# Antibody Fv designs against an OsmC family protein from Aquificota

The target is an OsmC family protein from Aquificota.

Target sequence, numbered sequentially: MAEEKTAVIKLTDEGFIGMMENKDFVLNLTNTTFNATDLMLISIGYCFGITVDAYVKHKNLSISNLRINVKGKKHETENRYEKVDIEVSFDGNLTPEQRERIITIGKRGCTVSNSMLKAPEINVILL

Starting antibody, each chain numbered sequentially: VH: QVQLQESGPGLVKPSETLSLTCAVSGHIIEIDDDLGWIRQPPGRGLEWIGSIGFLNNIYTNPSLKSRATISVDTSKNQFSLKLNSVTAADTAVYYCAREDDDIIAYAYWGQGTLVTVSS VL: DIQLTQSPSFLSASVGDRVTIICRASQGISSLLAWYQQKPGKAPKLLIYAASRLQSGVPSRFSGSGSGTEFTLTISSLQPEDFATYYCQQTDLYPFTFGQGTKVEIK

Modelled complex:
């Protein structure tokens, strides 16, 4: 079954806010030092991280100090990021095979990074 | 010992839906499995059709253009493939396979079942 | 999508020979490559996973190496039962992809 989500971005007198159509929350974007591409990098790391966390909880594995550094490199001449590196560290009494599985599950299961690797169709419609 | 067994009709008419089921024994299907379908036309190479990955997310080969539907039935410990609008080009041996917990590859395969698409 | 190209596509060798099969990926896949052996009428059998790790029950004459975009399967001393077709598969990202296969015949 295909999942469909709608996000709404509004410009208010105080700046931009973000919302999800079916969720009761408001994301305040008005008074920040970060921009849209910072949010993109954070979303990649968050998607990877929640996938890893779900996997380790499912397997009853004990890890601590999960840290995910997401490093984006902007193209020198084009207005886009050309490379994103996800650096992962965590503590735990795990075999090398278990550690490789965790990383692989995180990478395969991240919808955000998968949507970048295989670009979606983007349509702009004036209502 | 983990075993996989394909079942389903060996003959399917053009334009109809190919439907296969893989029964898993010796292992209870979990959300951390990768449960795949792979096919091989006679005399040809292997083609990955799709799989059920972590958290039961479904992935399919774009070459099949949404004709493939993969599902899991945990109550029966089975997963299934439906391929709609088949043609003679879909004639192949169909395999189900499972990625082992600590092995990042398909370690377990069914024996395969030939599905012939013919009128 | 990640294309895998195997070379050679066909190989004829004698019992006792050292056989090398190469798999090249169209982009980096770190070490997430598997090798399978398939005999006529049988399902593929996993030989090597994670580029270099030998699957349980596989003879030690089989070995794998490589990372990134180039990978090698080696059979150190070819045996009569090694007549088969060999496939590489990347397990890094969906869609998973296979190489086109290398058919090994015994002279």
């Amino acid at each position: 079954m295909a999942e469909e989500k709608t996000a709404v971005i509004k410009l208010t007198d105080e700046g931009f806010i973000g919302m999800m159509e079916n969720k009761d929350f408001v994301l305040n974007l008005t008074n920040t030092t970060f921009n849209a591409t910072d949010l993109m990098l954070i979303s990649i790391g968050y998607c990877f991280g929640i996938t890893v966390d779900a996997y380790v909880k499912h397997k009853n594995l004990s890890i601590s100090n999960l840290r995910i550094n997401v490093k984006g490199k902007k193209h020198e001449t084009e207005n886009r990021y050309e490379k994103v590196d996800i650096e992962v560290s965590f503590d735990g009494n795990l075999t090398p095979e278990q550690r490789e599985r965790i990383i692989t599950i995180g990478k395969r299961g991240c919808t955000v990074s998968n949507s970048m690797l295989k670009a979606p169709e983007i349509n702009v419609i004036l209502l | 010992q983990v075993q996989l067994q394909e079942s389903g009709p060996g003959l399917v008419k053009p334009s109809e839906t190919l439907s296969l089921t893989c029964a898993v024994s010796g292992h209870i299907i979990e959300i951390d499995d990768d449960l795949g379908w792979i096919r091989q036309p006679p005399g040809r190479g292997l083609e990955w059709i799709g799989s059920i990955g972590f958290l039961n997310n479904i992935y399919t080969n774009p070459s099949l253009k949404s004709r493939a539907t993969i599902s899991v039935d945990t109550s029966k410990n089975q997963f299934s493939l439906k391929l709609n609008s088949v043609t003679a080009a879909d004639t192949a041996v169909y395999y189900c396979a499972r990625e082992d917990d600590d092995i990042i590859a398909y370690a377990y395969w069914g024996q395969g079942t030939l599905v012939t698409v013919s009128s | 999508d990640i294309q895998l190209t195997q070379s050679p596509s066909f190989l004829s060798a004698s019992v006792g020979d050292r056989v090398t099969i190469i798999c090249r990926a169209s982009q980096g896949i770190s070490s997430l490559l598997a090798w399978y052996q398939q005999k006529p009428g049988k399902a593929p059998k996993l030989l090597i996973y994670a580029a270099s790790r030998l699957q349980s029950g596989v003879p030690s004459r089989f070995s794998g190496s490589g990372s990134g975009t180039e990978f090698t399967l080696t059979i150190s001393s070819l045996q009569p039962e090694d007549f088969a077709t060999y496939y590489c598969q990347q397990t890094d990202l969906y869609p998973f992809t296979f190489g086109q296969g290398t058919k090994v015949e015994i002279k």

Every structure and every verdict on binding below comes from computation, not from an experiment.

1. The first design carries light-chain L93I, in CDR-L3. In the incumbent, which is the starting antibody, light-chain Leu93 packs against target Lys107 and Leu117. The mutation is predicted to be tolerated, with no real change, and the incumbent stays. Ile93 rests on the same two target residues. The likely reason is that one branched, nonpolar side chain replaces another of equal size.

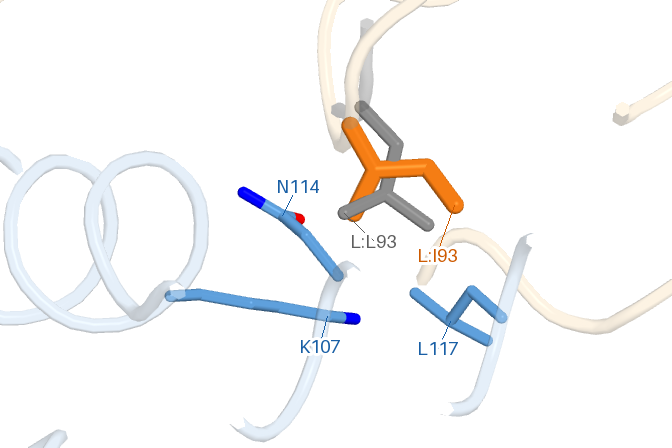
Close-up of light-chain L93I with target Lys107, Asn114 and Leu117; the old side chain is gray, the new one orange and the target's residues blue. Here and below, any dashes link polar atoms that lie close in one sampled model; the discussion ignores those that don't recur across predictions.

2. Heavy-chain D101S changes the middle of CDR-H3. Asp101 forms a salt bridge with target Lys59, and its backbone hydrogen-bonds to target Arg101. Predicted affinity is about level with the incumbent, which is kept. Ser101 holds the backbone bond, and its side chain now packs on and hydrogen-bonds to target Tyr55. Nearby, heavy-chain Asp102 gains a salt bridge with target Arg101 while heavy-chain Glu99 loses its own. The lost charge pair is probably offset by these new polar contacts.

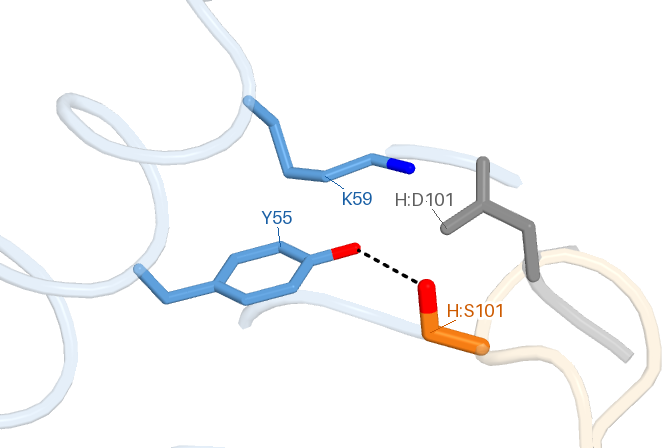
Close-up of heavy-chain D101S with target Tyr55 and Lys59.

3. Heavy-chain I31F is in CDR-H1, where Ile31 packs against target His58. The modelled interface deteriorates, and the incumbent stays. Phe31 has no lasting contact with the target, and heavy-chain Phe54 packs on His58 instead. A new salt bridge from heavy-chain Asp33 to target Arg101 does not make up the difference. The bulkier ring probably does not fit where isoleucine did.

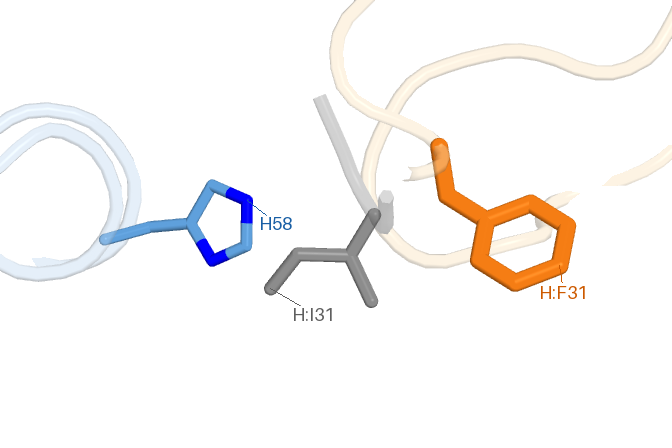
Close-up of heavy-chain I31F with target His58.

4. Heavy-chain D101E/D102P alters two neighbours in CDR-H3. Asp101 has the salt bridge to target Lys59 and the backbone bond to target Arg101, while Asp102 has no lasting contact. The pair is expected neither to help nor to hurt, so nothing is carried forward. Glu101 gives up both of those contacts, but packs on target Arg101 and hydrogen-bonds to target Tyr55. Pro102 packs on target Glu97. New contacts seem to balance lost ones, though the pair cannot show what each mutation does alone.

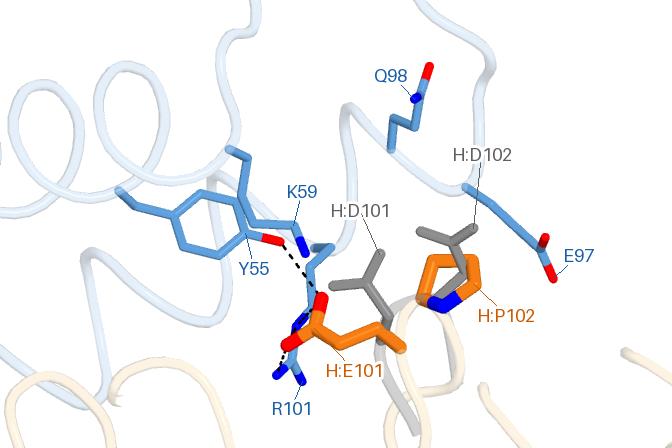
Close-up of heavy-chain D101E/D102P with target Tyr55, Lys59, Glu97, Gln98 and Arg101.

5. Light-chain L93M returns to CDR-L3 and the leucine that packs on target Lys107 and Leu117. The modelled interface is essentially unchanged, and the incumbent remains in place. Met93 makes only light contact with the same two residues. It is still nonpolar and of similar size, which may be all this spot asks for.

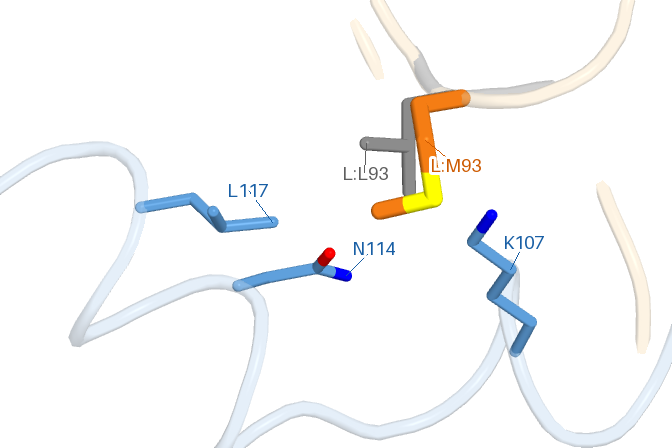
Close-up of light-chain L93M with target Lys107, Asn114 and Leu117.

6. Heavy-chain E99W is paired with light-chain R53Y. Glu99, in CDR-H3, forms salt bridges with target Arg101 and Arg108; Arg53, in CDR-L2, forms them with target Glu97 and Glu100. The combination is predicted to be severely damaging, and the incumbent stays. The model no longer places the antibody reliably, so new contacts cannot be read. Both mutations remove a charge that faces its opposite on the target, which probably contributes, but the two effects are not separated.

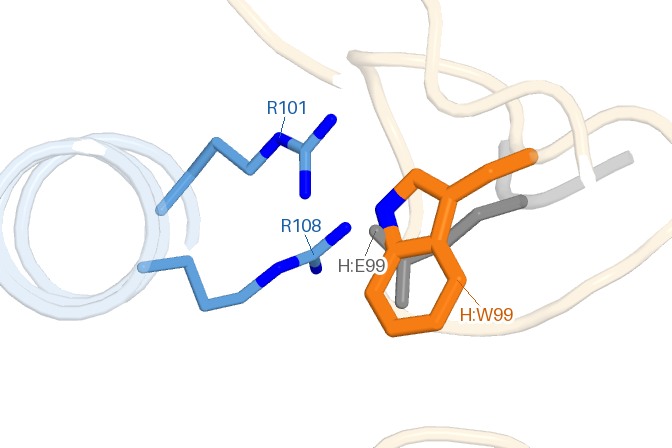
Close-up of heavy-chain E99W with target Arg101 and Arg108.

7. Light-chain T91W/F96I changes two CDR-L3 positions that meet target Arg108: Thr91 through a backbone hydrogen bond, Phe96 by packing. Predicted affinity is lower, and the incumbent is retained. Trp91 packs on target Thr104 and Arg108, but Ile96 has no lasting contact, and light-chain Leu93 no longer packs on target Leu117. Loss of the aromatic ring at 96 may outweigh what Trp91 gains, although the mutations were modelled only together.

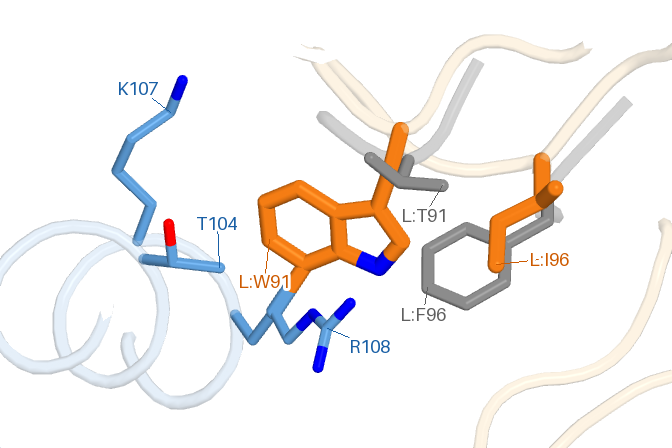
Close-up of light-chain T91W/F96I with target Thr104, Lys107 and Arg108.

8. Heavy-chain I31A/F54L trims two nonpolar side chains. Ile31 packs on target His58, and Phe54, in CDR-H2, packs on target Thr51, Ala54, Tyr55 and Ile105. The modelled interface deteriorates drastically, leaving the incumbent as it was. The binding position is too uncertain to list new contacts. Less nonpolar surface at both sites is a plausible cause, with the share of each unknown.

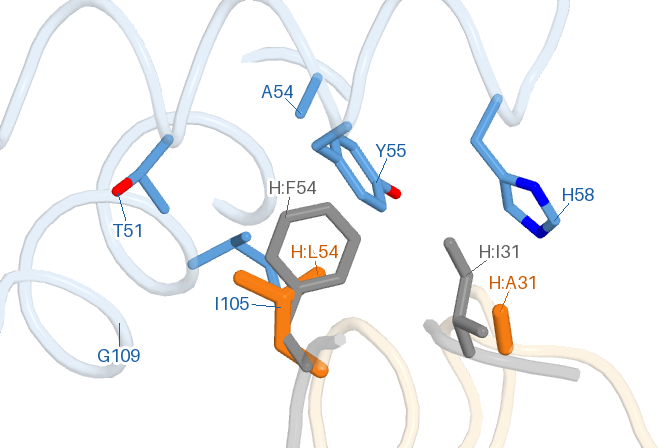
Close-up of heavy-chain I31A/F54L with target Thr51, Ala54, Tyr55, His58, Ile105 and Gly109.

9. Heavy-chain D102L is a single mutation in CDR-H3, at an aspartate with no lasting target contact. It is predicted to be advantageous, and this design becomes the incumbent. Leu102 packs on target Gln98. A nonpolar side chain probably uses this spot better than a charged one that had no partner.

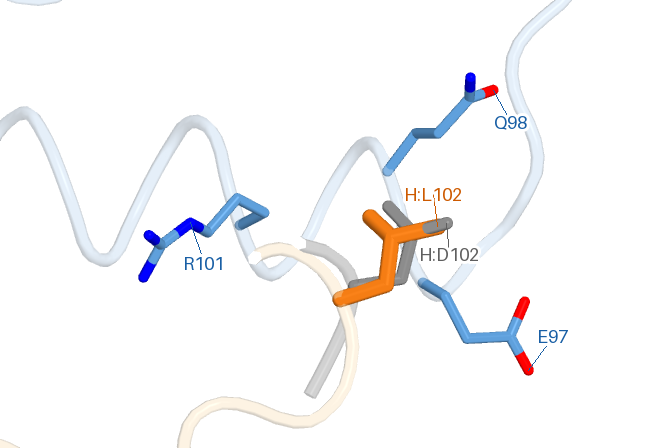
Close-up of heavy-chain D102L with target Glu97, Gln98 and Arg101.

10. Heavy-chain Y59M/I104Y is built on the design with Leu102. Tyr59, in CDR-H2, lightly touches target Arg108, Gly109 and Asn114; Ile104, in CDR-H3, packs on target Glu100 and Arg101. Predicted affinity is far lower, and the incumbent stays. Yet Met59 packs on target Asn114 and Lys118, while Tyr104 keeps the old packing and adds side-chain hydrogen bonds to the backbone of target Glu97 and Arg101. The contacts do not explain the loss.

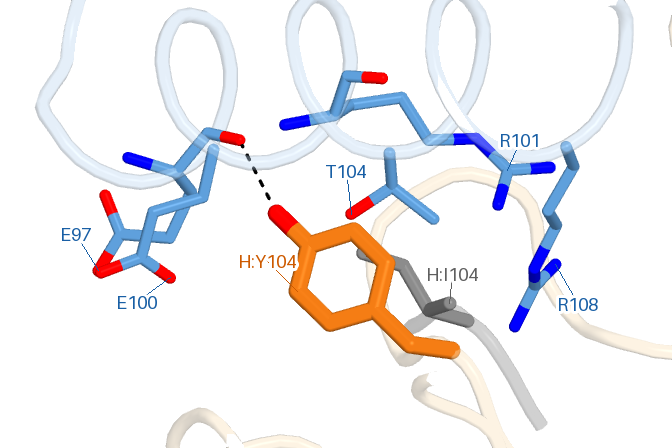
Close-up of heavy-chain I104Y with target Glu97, Glu100, Arg101, Thr104 and Arg108.

11. Heavy-chain F54Q/I104W affects Phe54, which packs on target Thr51, Ala54, Tyr55 and Ile105, and Ile104, which packs on target Glu100 and Arg101. The pair is expected to hurt badly, and the incumbent is unchanged. Gln54 keeps only the packing on Ile105 and adds a hydrogen bond to target Arg108. Trp104 spreads over target Arg101, Thr104, Ile105 and Arg108, while heavy-chain Glu99 loses its salt bridge with Arg101. Polar glutamine is probably a poor stand-in for phenylalanine, but Trp104 may share the blame.

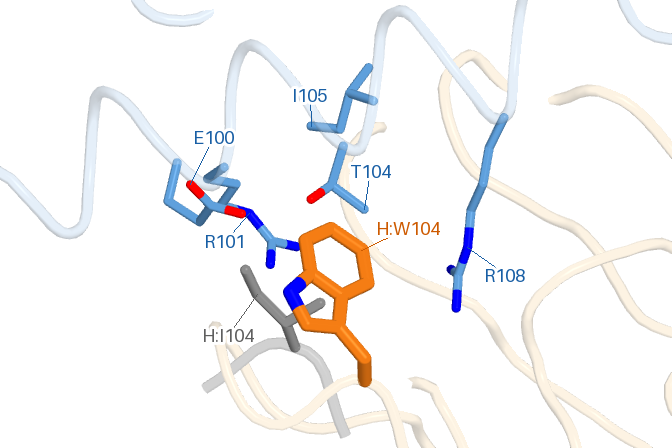
Close-up of heavy-chain I104W with target Glu100, Arg101, Thr104, Ile105 and Arg108.

12. Light-chain T91W/Y94W places two tryptophans in CDR-L3. Thr91 has a backbone hydrogen bond to target Arg108, and Tyr94 packs on that same arginine. The modelled interface improves, and both mutations are carried forward. Trp91 packs on Arg108; Trp94 packs on target Lys118 and hydrogen-bonds to it through its backbone. Heavy-chain Asp34 also gains salt bridges with target Arg101 and Arg108. Broad aromatic surfaces probably suit these long basic side chains, though the pair does not show which tryptophan matters more.

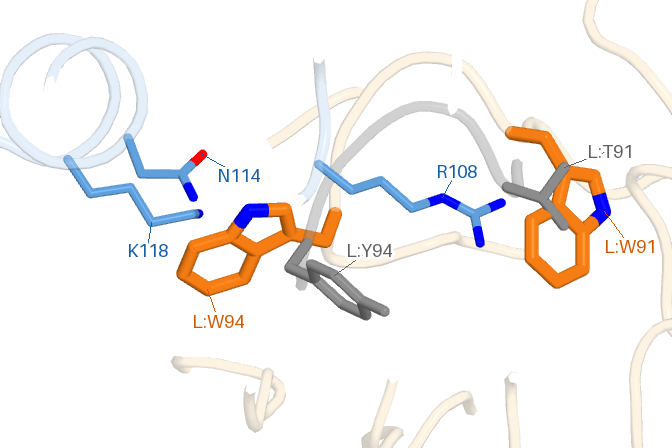
Close-up of light-chain T91W/Y94W with target Arg108, Asn114 and Lys118.

13. Heavy-chain F54L/N56G changes CDR-H2. In the new incumbent, Phe54 packs on target Ala54, Tyr55 and Ile105, while Asn56 has no lasting contact. The result is predicted to be highly damaging, and the incumbent stays. Leu54 reaches only Ile105, Gly56 touches nothing for long, and heavy-chain Asp34 loses both its salt bridges. The smaller, non-aromatic side chain at 54 is a likely contributor, but N56G is not ruled out.

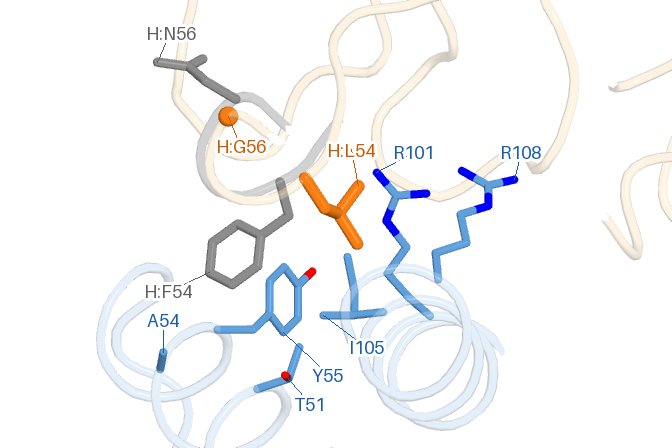
Close-up of heavy-chain F54L/N56G with target Thr51, Ala54, Tyr55, Arg101, Ile105 and Arg108.

14. Light-chain S31N/W94Y combines CDR-L1 with CDR-L3. Ser31 has no lasting contact; Trp94 packs on target Lys118 and holds it with a backbone hydrogen bond. Predicted affinity falls, so the incumbent keeps its place. Asn31 only grazes target Glu100. Tyr94 keeps the backbone bond but packs on target Arg108 instead of Lys118, and heavy-chain Asp34 again loses its salt bridges. The smaller ring may cover the lysine less well, with S31N as a possible second factor.

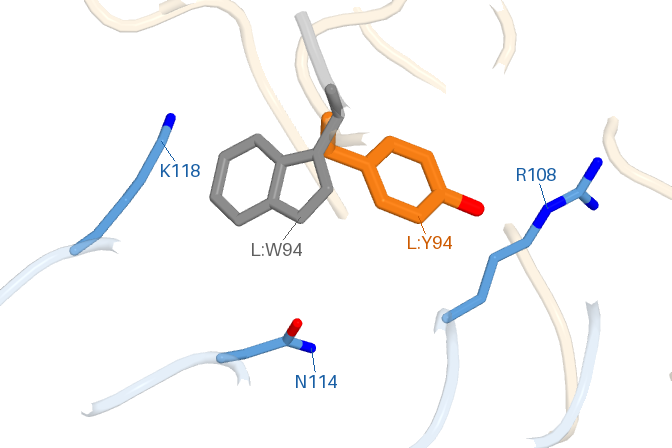
Close-up of light-chain W94Y with target Arg108, Asn114 and Lys118.

15. Heavy-chain D34E/N57K joins CDR-H1 and CDR-H2. Asp34 forms salt bridges with target Arg101 and Arg108, and Asn57 lightly touches target Gly109. The pair is expected to help, and it forms the new incumbent. Glu34 keeps the salt bridge with Arg108, drops the one with Arg101 and packs on target Ile105. Lys57 packs on Gly109 and hydrogen-bonds to its backbone through the side chain. Longer side chains probably reach the target better here, though their separate effects are unknown.

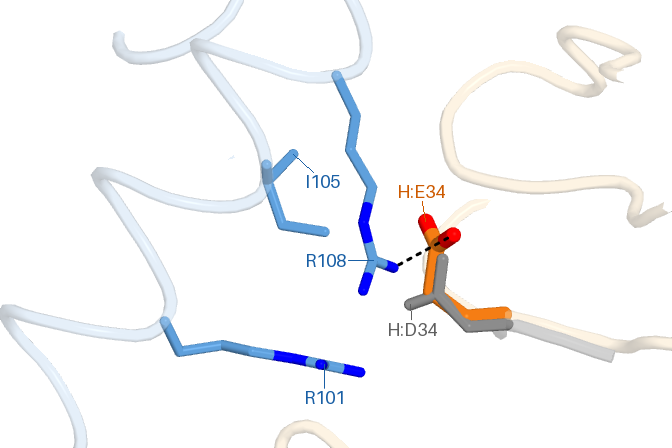
Close-up of heavy-chain D34E with target Arg101, Ile105 and Arg108.

16. Light-chain R53I/F96Y affects Arg53, which forms a salt bridge with target Glu97, and Phe96, which packs on target Arg108. Taken together, the mutations are predicted to be neutral, and the incumbent is retained. Ile53 has no lasting contact, while Tyr96 hydrogen-bonds to Arg108. That new polar contact may offset the lost charge pair.

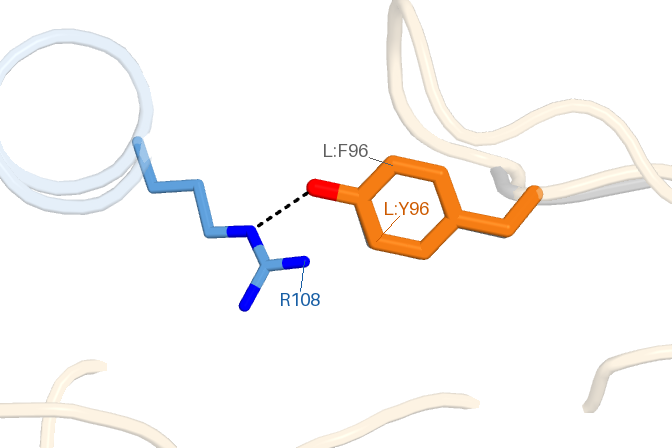
Close-up of light-chain F96Y with target Arg108.

17. Heavy-chain D32T/L102W pairs CDR-H1 with CDR-H3. Asp32 packs on target Tyr55, His58 and Lys59 and forms a salt bridge with that lysine; Leu102 packs on target Glu97 and Gln98. The modelled interface improves, and the pair is carried forward. Thr32 keeps all the packing but not the salt bridge. Trp102 packs on target Lys59, Leu61, Gln98 and Arg101. Its larger aromatic surface probably accounts for part of the gain, though D32T is not tested apart from it.

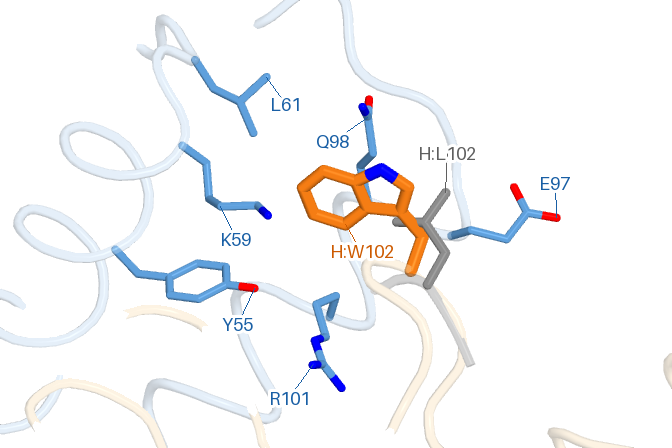
Close-up of heavy-chain L102W with target Tyr55, Lys59, Leu61, Glu97, Gln98 and Arg101.

This last design is the overall best. Its predicted affinity is far higher than that of the starting antibody, and its binding position is modelled with confidence.

Final design: VH: QVQLQESGPGLVKPSETLSLTCAVSGHIIEITDELGWIRQPPGRGLEWIGSIGFLNKIYTNPSLKSRATISVDTSKNQFSLKLNSVTAADTAVYYCAREDDWIIAYAYWGQGTLVTVSS VL: DIQLTQSPSFLSASVGDRVTIICRASQGISSLLAWYQQKPGKAPKLLIYAASRLQSGVPSRFSGSGSGTEFTLTISSLQPEDFATYYCQQWDLWPFTFGQGTKVEIK

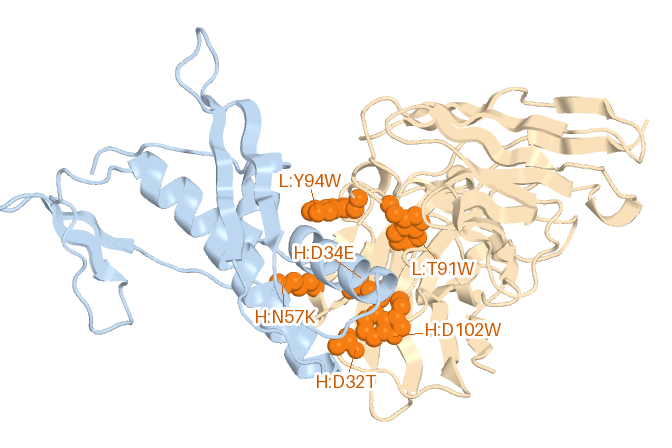
The whole final complex, with the target pale blue, the binder pale orange and the side chains that differ from the start shown as orange spheres.

What this target wants from a binder, as far as the predictions go, is nonpolar and aromatic packing combined with acidic side chains for its basic helix residues. Heavy-chain position 54 favors phenylalanine, which packs among target Thr51, Ala54, Tyr55, His58 and Ile105; every design that replaces it fares far worse, though always with a second mutation present. Heavy-chain position 31 favors isoleucine over phenylalanine. At heavy-chain position 102, leucine helps on its own and tryptophan does well alongside D32T, so a large nonpolar side chain looks best.

Target Arg101 and Arg108 favor acidic partners: glutamate at heavy-chain 99, and glutamate at 34, where the gain came together with Lys57. Replacing Glu99 with tryptophan is best avoided, although that evidence comes from a pair. Light-chain position 94 favors tryptophan against target Lys118, again judged only from pairs. Light-chain position 96 seems to want an aromatic ring near Arg108, with tyrosine tolerated. The value of Trp91 is less clear: it appears in one weaker and one stronger design, and has no lasting contact in the final model.

Some positions are forgiving. Light-chain 93 accepts leucine, isoleucine or methionine, and heavy-chain 101 accepts serine, or glutamate when paired with D102P. Heavy-chain Ile104 is better left alone, since both designs with a larger aromatic there fare far worse, even though their partner mutations may be responsible. More contacts alone do not guarantee a better prediction.